What the Spo0A C-terminal domain favors in a helical minibinder

The target is the C-terminal domain of the sporulation initiation factor Spo0A from Fournierella sp. Spo0A is best known as the regulator that switches on sporulation in spore-forming bacteria. Everything below, structures and outcomes alike, is a computer prediction based on how a model scores the interface; nothing has been measured.

Target sequence: MNIEREIFEELNRLGVPANLRGRDYIETAIELLMNVPGMGQQITRKLYPSVAKQYDTTPNRAERAIRHAVEVSWERGDPDTLRAYFGHTVRPTIKPTNSEYLCMVARRLAMRIDEGEG

Starting minibinder, 68 residues: SLQARRVAAAYSLNHRMNRAMAAGDRRRARRLKRQFIRAARRVFRDSPDLPRRPRVLLEFLLSVVLDI

A model of the two together, with the target as the first chain:
Amino acid sequence: MNIEREIFEELNRLGVPANLRGRDYIETAIELLMNVPGMGQQITRKLYPSVAKQYDTTPNRAERAIRHAVEVSWERGDPDTLRAYFGHTVRPTIKPTNSEYLCMVARRLAMRIDEGEG
Amino acid sequence: SLQARRVAAAYSLNHRMNRAMAAGDRRRARRLKRQFIRAARRVFRDSPDLPRRPRVLLEFLLSVVLDI
């Protein structure tokens, strides 16, 4: 099982181009969140400083780059994949916040990996 | 390496703690929380040259765990 590969492939399906500035940042953010399942969306405030440390940037730059990646994903992602992740929310046609996006993707990937392992 | 094994052990304790919380086993979760905190602090004490990626992950996990 390779968590990094799973995240990479799902972000491709979600429509995040591999060449976006924020691509590495959002991959790292999702990996961090997969290690803290069941945490509330306010955990996102801890994510940006950690992502910033990993890539030698600032929390504000990490946040903005991730926001852009989420916008691109929402506009360009495979409709069936987006529906699978976000079609069961209260407002499924409204672009999710960074926190909603990151937490949902991390949760679903964690559940998929657990089910695959038995 | 000893460093890699200690890091993996800390990750395992964190994962087991999360499973215990999801199962509602609060006593086991608290015990594993304490074990994780000790293991993570030992890694930082004994491995000041820890590569950035595992260091950032452990720092994040420790920060989260200490808030709960």

In the starting pose, the binder leans on the target mainly through its third helix, with help from its first. Binder Phe60 sits among target Leu32, Val36, Lys46, Leu47 and Ser50. Nearby, binder Val56 packs against target Ser50, Lys53 and Gln54, binder Leu57 against target Leu32 and Asn35, and binder Val64 against target Val36, Met39 and Ile43. Charged pairs surround this greasy strip: binder Arg53 with target Glu4 and Glu31, binder Glu59 with target Lys53, and binder Asp67 with target Lys46. On the first helix, binder Asn18 hydrogen-bonds to the backbone of target Asn35 and touches target Pro37.

What happens to the parent sequence when N18D and V56F are made together? The mutant scores far below it, so the parent sequence stands. Asn18 had its hydrogen bond to the target loop, and Val56 its packing against Ser50, Lys53 and Gln54. The model finds no placement it trusts for the mutant, so no new contacts can be read. Phenylalanine is much bulkier than valine and may not fit, but N18D could equally be responsible.

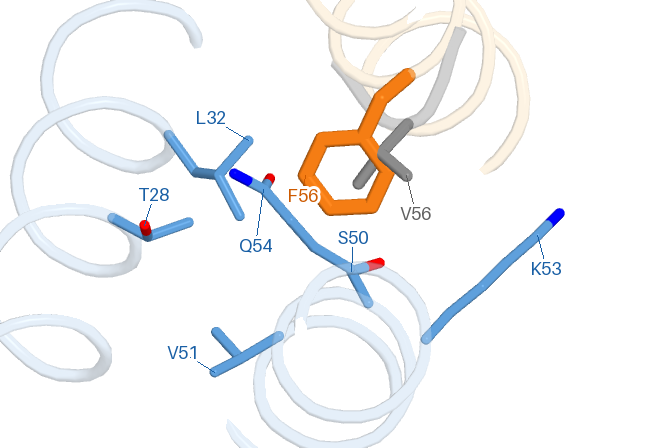
Binder V56F, with the old side chain in gray, the new one in orange and target residues including Leu32, Ser50, Lys53 and Gln54 in blue. Here and below, any dashes link polar atoms that lie close in one sampled model; the text goes by what most predictions agree on, which may be fewer bonds.

How does the pair M17K and R53K fare? This mutant scores above the parent sequence and replaces it, so both lysines are carried forward. Residue 17, on the first helix, has no steady target contact before or after. Lys53 keeps the salt bridges to target Glu4 and Glu31, as its positive charge allows, but loses arginine's packing on Glu4. Binder Ser63 also loses a hydrogen bond to target Lys46. The contacts therefore do not explain the gain.

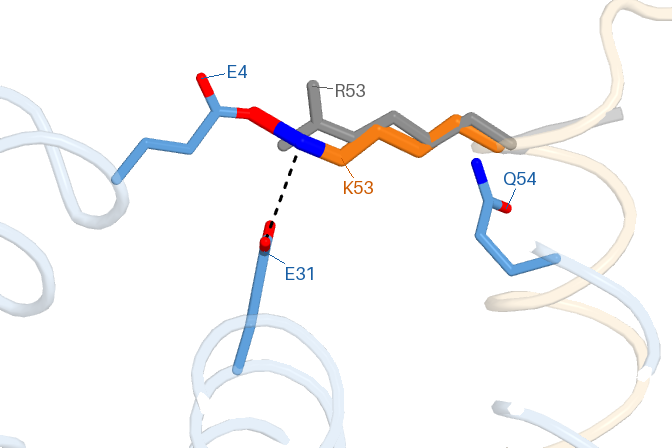
Binder R53K beside target Glu4, Glu31 and Gln54.

Does it matter if the third helix takes L57A while the C-terminal loop takes I68Q? Hardly: the mutant scores level with the parent sequence, which is kept. Leu57 packs on target Leu32 and Asn35, whereas the small alanine only grazes Leu32. Ile68 had a slight contact with target Lys46, and Gln68 has none that lasts. Elsewhere, binder Tyr11 now packs on target Asn35, Lys53 on target Gln54, and Ser63 hydrogen-bonds to target Lys46. These gains may offset the losses.

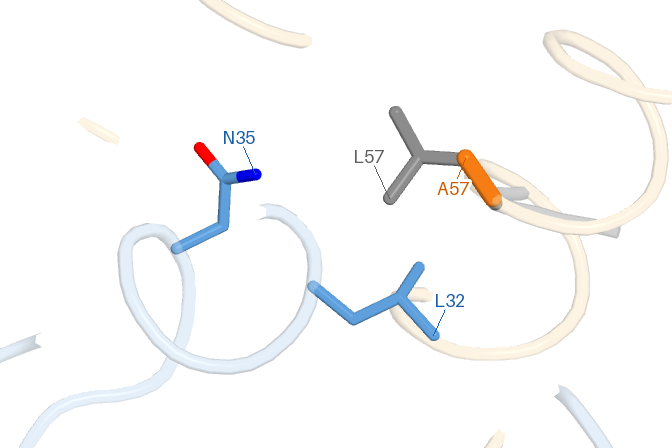
Binder L57A beside target Leu32 and Asn35.

What if the binder takes K53D and V56H? The calculation strongly disfavors the mutant, which scores far below the parent sequence, and neither replacement is kept. Lys53 had been paired with target Glu4 and Glu31, and Val56 packed on Ser50, Lys53 and Gln54; the model offers no reliable pose to replace them. Aspartate would put a negative charge near two others, a likely source of repulsion, though polar histidine at 56 may also contribute.

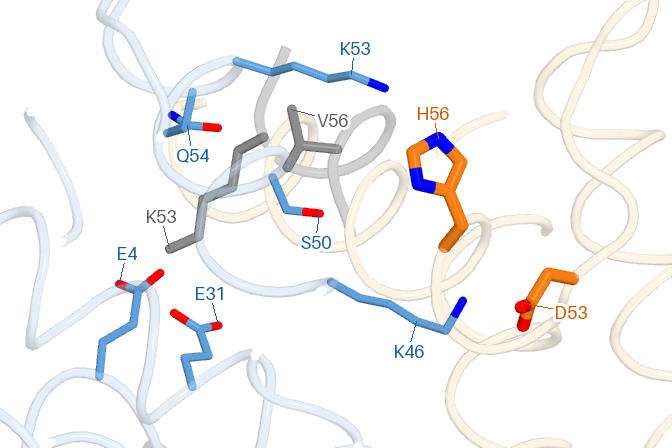
Binder V56H and K53D, laid onto the earlier design's pose, near target Glu4, Glu31, Ser50, Lys53 and Gln54.

Can the first helix take N18Y while the third takes P54T? Yes: the mutant is favored by the calculation, scoring above the parent sequence, and both replacements are carried forward. Asn18 gives up its hydrogen bond to the backbone of target Asn35, and Tyr18 instead packs on target Val36, Pro37 and Met39. A large aromatic ring plausibly suits that mostly nonpolar loop. Residue 54 has no steady contact either way, but binder Arg52 gains a hydrogen bond to the backbone of target Lys53, so the credit remains shared.

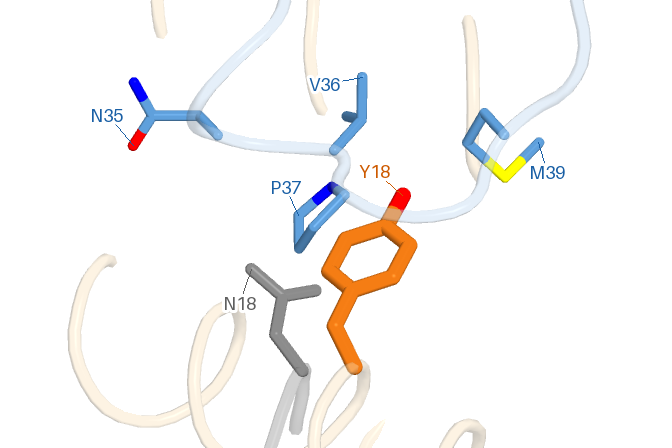
Binder N18Y beside target Asn35, Val36, Pro37 and Met39.

What becomes of the new parent sequence under F60M and S63E? The score drops far below it, and the parent sequence is unchanged. Phe60 packs on target Leu32, Val36, Lys46, Leu47 and Ser50, while Ser63 only brushes Lys46. With the mutant, no dependable pose emerges. Glu63 would carry a charge opposite to that of Lys46, so simple repulsion there is an unlikely cause; losing the aromatic ring at 60 is a more natural suspect, but the pair does not prove it.

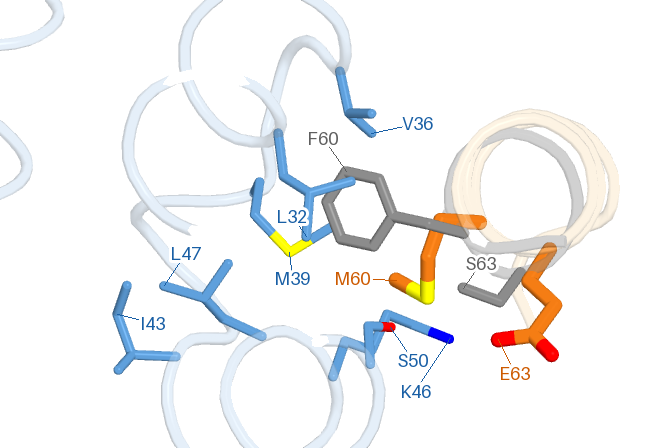
Binder F60M and S63E near target Leu32, Val36, Lys46, Leu47 and Ser50.

Would R52F and V56I make a better edge to the interface? The mutant scores below the parent sequence, so neither is adopted. Arg52 hydrogen-bonds to the backbone of target Lys53 and Gln54, packs on Gln54 and forms a salt bridge with target Asp56. Phe52 keeps only packing, on Lys53 and Gln54. Ile56 touches the same three residues as Val56 did, and the backbone hydrogen bond from binder Ile68 to target Lys46 is lost. The missing charge at 52 is a reasonable partial explanation.

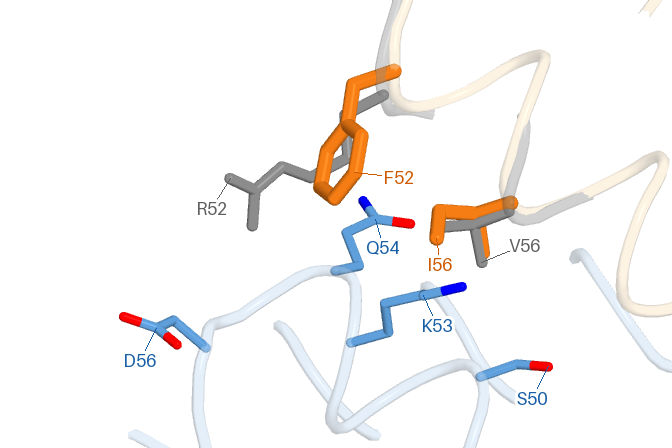
Binder V56I and R52F beside target Ser50, Lys53, Gln54 and Asp56.

How does the same edge respond to R52E and E59Q? This mutant too scores below the parent sequence, which carries on. Glu52 gives up arginine's hydrogen bonds, packing and salt bridge, and barely meets target Lys53. Gln59 exchanges a salt bridge with target Lys53 for a hydrogen bond. Reversing the charge at 52 puts a negative group near target Asp56, which probably hurts, although the loss of charge at 59 may add to it.

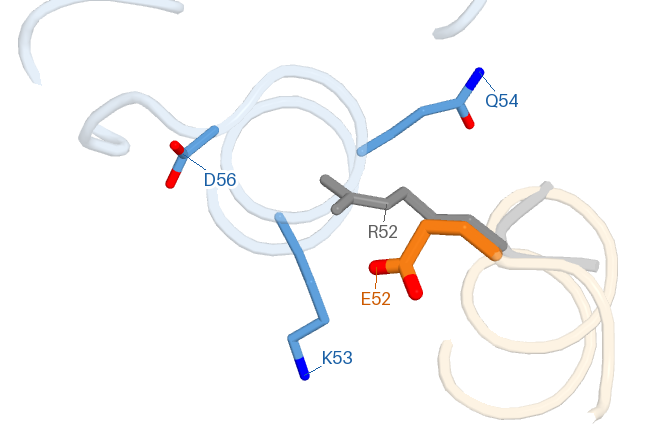
Binder R52E beside target Lys53, Gln54 and Asp56.

Is leucine a workable stand-in for the phenylalanine, with F60L joined by S63T? By this calculation it is not: the mutant scores far below the parent sequence and is set aside. The broad packing of Phe60 gives way to a pose the model cannot place with confidence. Leucine is greasy but smaller and not aromatic, so it may fill the pocket poorly. S63T is a mild change at a residue that scarcely touches the target, yet its share is not isolated.

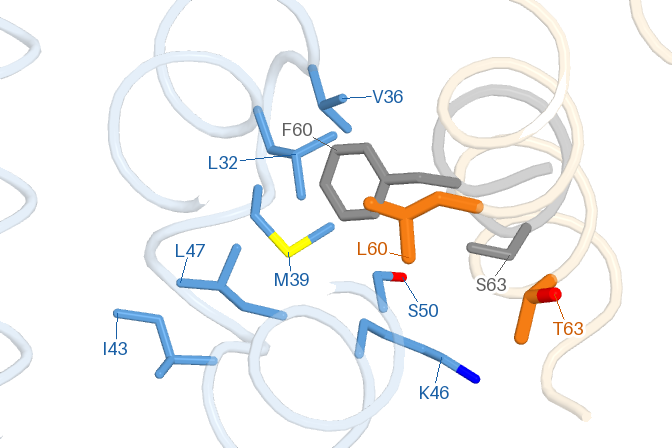
Binder F60L and S63T near target Leu32, Val36, Ile43, Lys46, Leu47 and Ser50.

What does the calculation make of R52G with L57F? It scores the mutant about even with the parent sequence, which is retained. Gly52 has no side chain with which to replace arginine's contacts, and only skims target Gln54. Phe57 exchanges packing on target Leu32 and Asn35 for packing on Thr28, Glu31 and Leu32. The larger ring may compensate for what is lost at 52, but only the sum of the two is known.

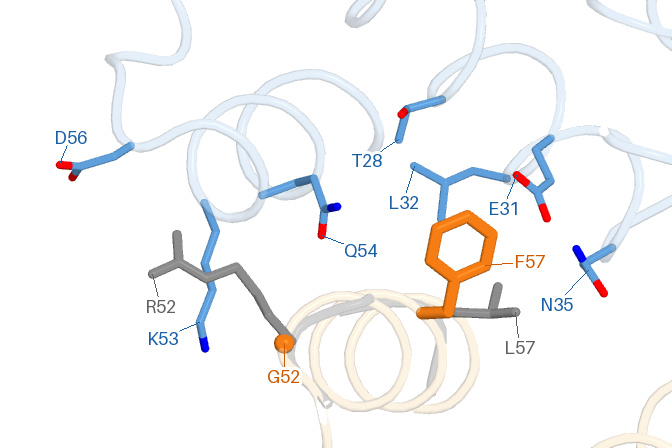
Binder L57F and R52G near target Thr28, Glu31, Leu32, Gln54 and Asp56.

And if F60M is paired with L61V? The mutant lands far below the parent sequence, so Phe60 and Leu61 stay. Leu61 packs on target Asn35, next to the larger contact made by Phe60, and no trustworthy pose shows what either new residue does. Methionine at 60 now meets the same fate beside two different partners, which strengthens the suspicion that the ring matters without settling it.

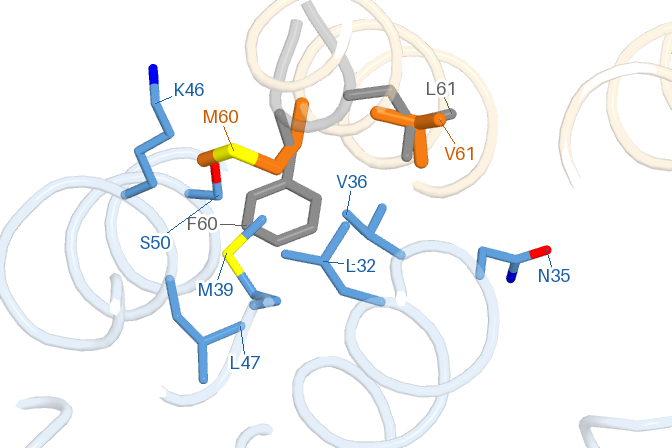
Binder F60M and L61V near target Leu32, Asn35, Val36, Lys46 and Leu47.

Can K53H and V64Y be accommodated? The calculation says no, by a wide margin: the mutant scores far below the parent sequence, which remains in place. Lys53 pairs with target Glu4 and Glu31, and Val64 packs on target Val36 and Ile43; neither contact can be traced in the mutant, whose pose is uncertain. Histidine is often uncharged near neutral pH, so it may be a weaker partner for the glutamates, while tyrosine may be too large at 64.

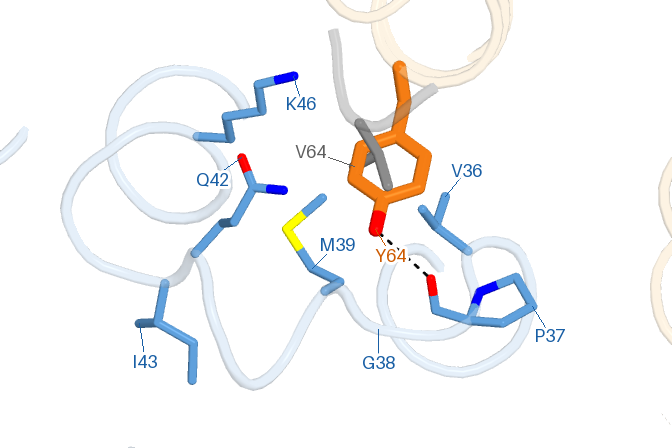
Binder V64Y near target Val36, Met39, Ile43 and Lys46.

What does tyrosine do at 52, when R52Y comes with E59Q? It leaves the mutant far below the parent sequence, and the replacements are dropped. Tyr52 still hydrogen-bonds to the backbone of target Lys53 and packs on Gln54, but it has no salt bridge with Asp56. Gln59 again hydrogen-bonds to target Lys53 instead of forming a salt bridge. The whole pose also shifts, and the surviving contacts do not account for so large a fall.

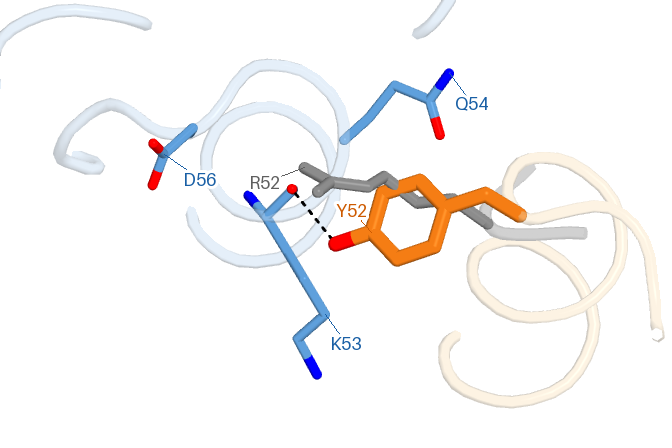
Binder R52Y beside target Lys53, Gln54 and Asp56.

Must residue 53 be charged, or will K53M do, here alongside E59D? The mutant scores about the same as the parent sequence, so the latter is kept. Met53 loses the salt bridges to target Glu4 and Glu31 but packs on Thr28, Glu31 and Gln54. Asp59, one carbon shorter than glutamate, hardly reaches target Lys53, and the backbone hydrogen bond from Ile68 to Lys46 goes too. Methionine's packing may make up for the lost charge pairs.

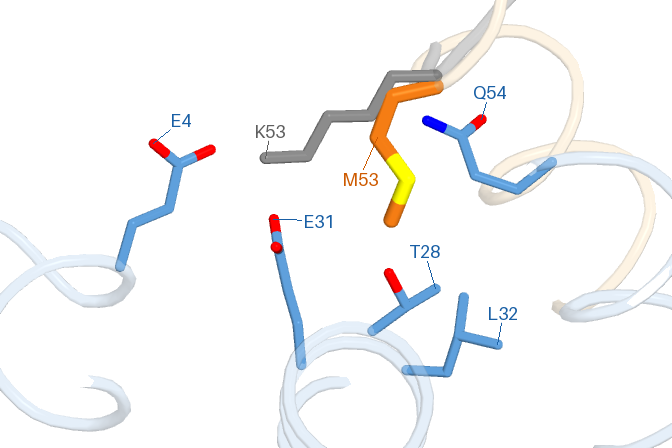
Binder K53M near target Glu4, Thr28, Glu31, Leu32 and Gln54.

Does Y18H hold its place on the loop while R52E is made on the third helix? The mutant scores below the parent sequence, so Tyr18 and Arg52 remain. His18 packs on the same target residues as tyrosine, Val36, Pro37 and Met39. Glu52, by contrast, loses the hydrogen bonds and the salt bridge, touching Lys53 and Gln54 only faintly. The negative charge near Asp56 is the likelier problem, though the histidine is not cleared.

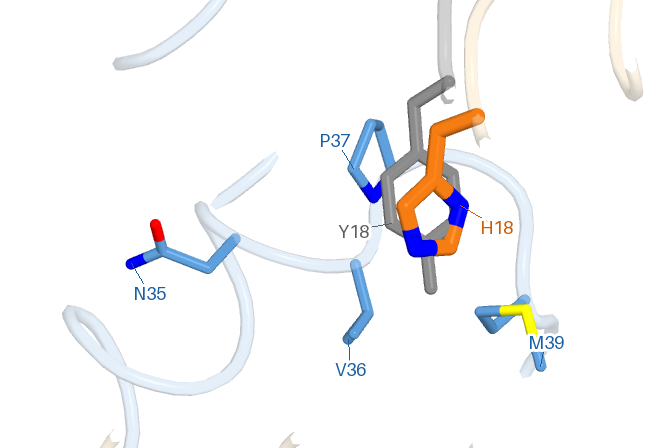
Binder Y18H beside target Asn35, Val36, Pro37 and Met39.

What follows from trimming the third helix with R52V and L61G? A score far below the parent sequence, which stays as it is. Val52 cannot form arginine's salt bridge and makes only light contact with target Lys53 and Gln54. Gly61 loses the packing on Asn35 and just reaches Val36. Binder Lys53, Leu57 and Val64 each pick up a contact, but Phe60 loses Ser50. Two side chains' worth of lost contact is a plausible cause.

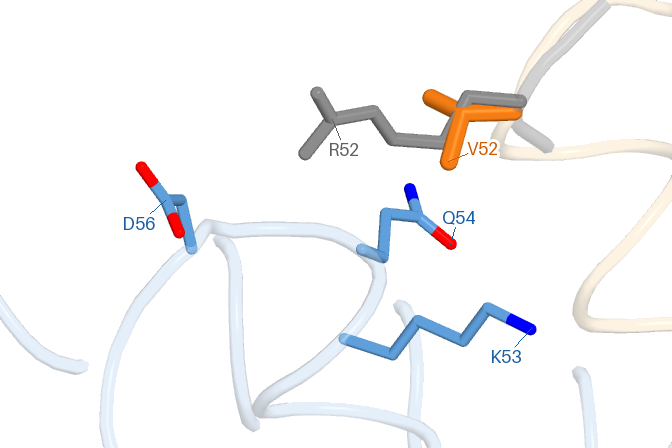
Binder R52V beside target Lys53, Gln54 and Asp56.

Is K53R tolerated when V56A is made with it? Together they score far below the parent sequence, and neither is adopted. Arg53 keeps the salt bridges to target Glu4 and Glu31, whereas Ala56 retains only Gln54 of valine's three contacts. Arg52 also loses its hydrogen bond to the backbone of Lys53. The smaller side chain at 56 probably leaves a gap, but the arginine shares the mutant and cannot be excluded.

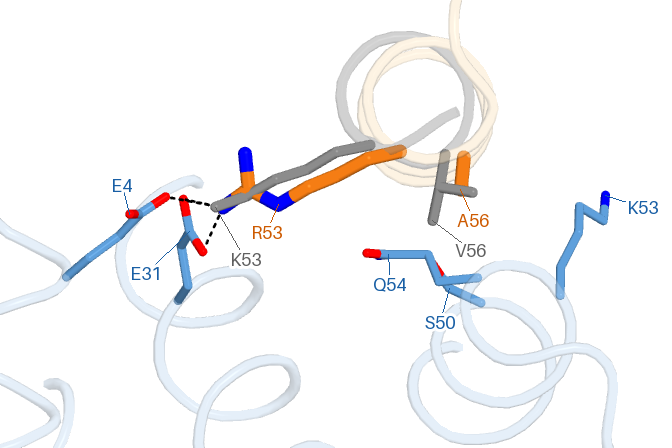
Binder V56A and K53R near target Glu4, Glu31, Ser50, Lys53 and Gln54.

Can polar side chains serve at two packing positions, through V56T and L61Q? The mutant scores below the parent sequence, which is retained. Thr56 packs on target Ser50 and Gln54 and adds a hydrogen bond to Gln54, but loses Lys53. Gln61 still packs on Asn35. Around them, binder Asn14 loses its hydrogen bond to the backbone of Asn35, Leu57 its packing on Asn35, and Phe60 its contact with Ser50. Added polarity may weaken a largely nonpolar patch.

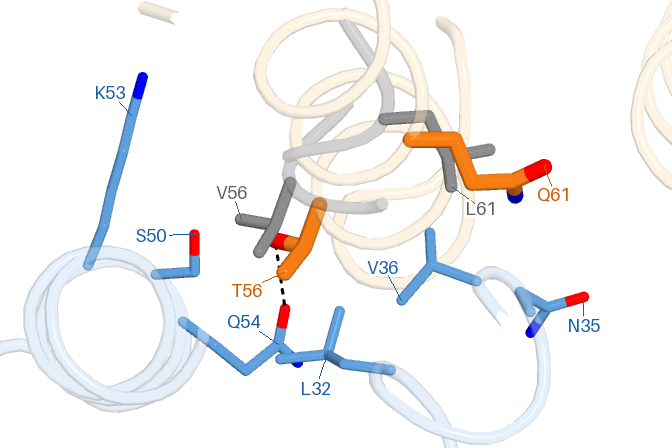
Binder V56T and L61Q near target Leu32, Asn35, Val36, Ser50 and Gln54.

What does V64Y do when its partner is S63D? The mutant is heavily disfavored by the calculation, far below the parent sequence, and neither replacement is kept. Tyr64 gives up target Val36 but packs on Met39, Ile43 and Lys46, while Asp63, like Ser63, scarcely touches Lys46. Contact is not lacking, so the list alone does not explain the fall; tyrosine's bulk may strain the fit.

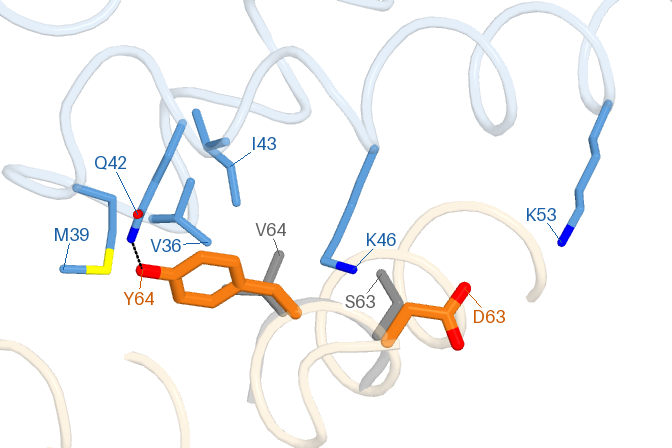
Binder V64Y and S63D near target Val36, Met39, Ile43 and Lys46.

The best design overall is thus the parent sequence carrying M17K, N18Y, R53K and P54T, and it scores far above the starting design, with a confidently predicted interface.

Final minibinder: SLQARRVAAAYSLNHRKYRAMAAGDRRRARRLKRQFIRAARRVFRDSPDLPRKTRVLLEFLLSVVLDI

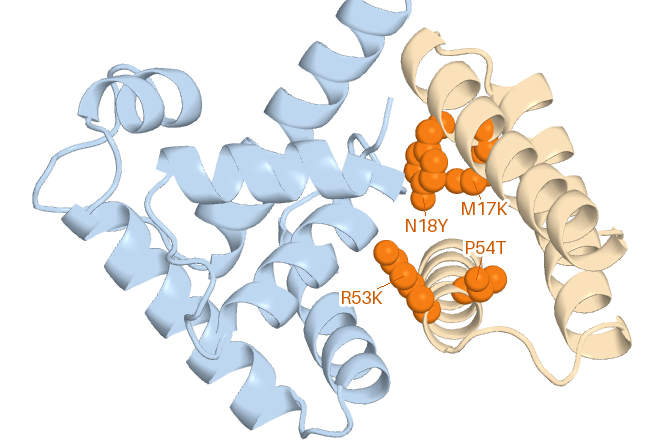
The whole final complex, with the target in pale blue, the binder in pale orange and the side chains that differ from the start as orange spheres.

What does this target want from a binder? Above all, the predictions favor phenylalanine at 60, set among target Leu32, Val36, Lys46, Leu47 and Ser50; each mutant with methionine or leucine there falls far below. They favor valine at 56, since larger, smaller and polar replacements all come in mutants that score lower, and isoleucine brings no gain. Valine at 64 looks preferable to tyrosine, and leucine at 61 to valine, glycine or glutamine. Because these replacements were always paired, each verdict is likely, not proven.

Around that strip, charge should match the target. At 52, arginine suits the neighborhood of target Asp56, and glutamate is best avoided; glycine breaks even only alongside L57F. At 53, a positive side chain suits target Glu4 and Glu31, and aspartate and histidine look poor, though methionine holds level by packing. Glutamate at 59 pairs with target Lys53, but its own weight is unclear. Position 57 appears forgiving, accepting alanine or phenylalanine in mutants that score level. On the first helix, a broad aromatic at 18 is favored against target Val36, Pro37 and Met39. The gains that came with residues 17 and 54, which touch nothing steadily, are a reminder that contacts do not tell the whole story.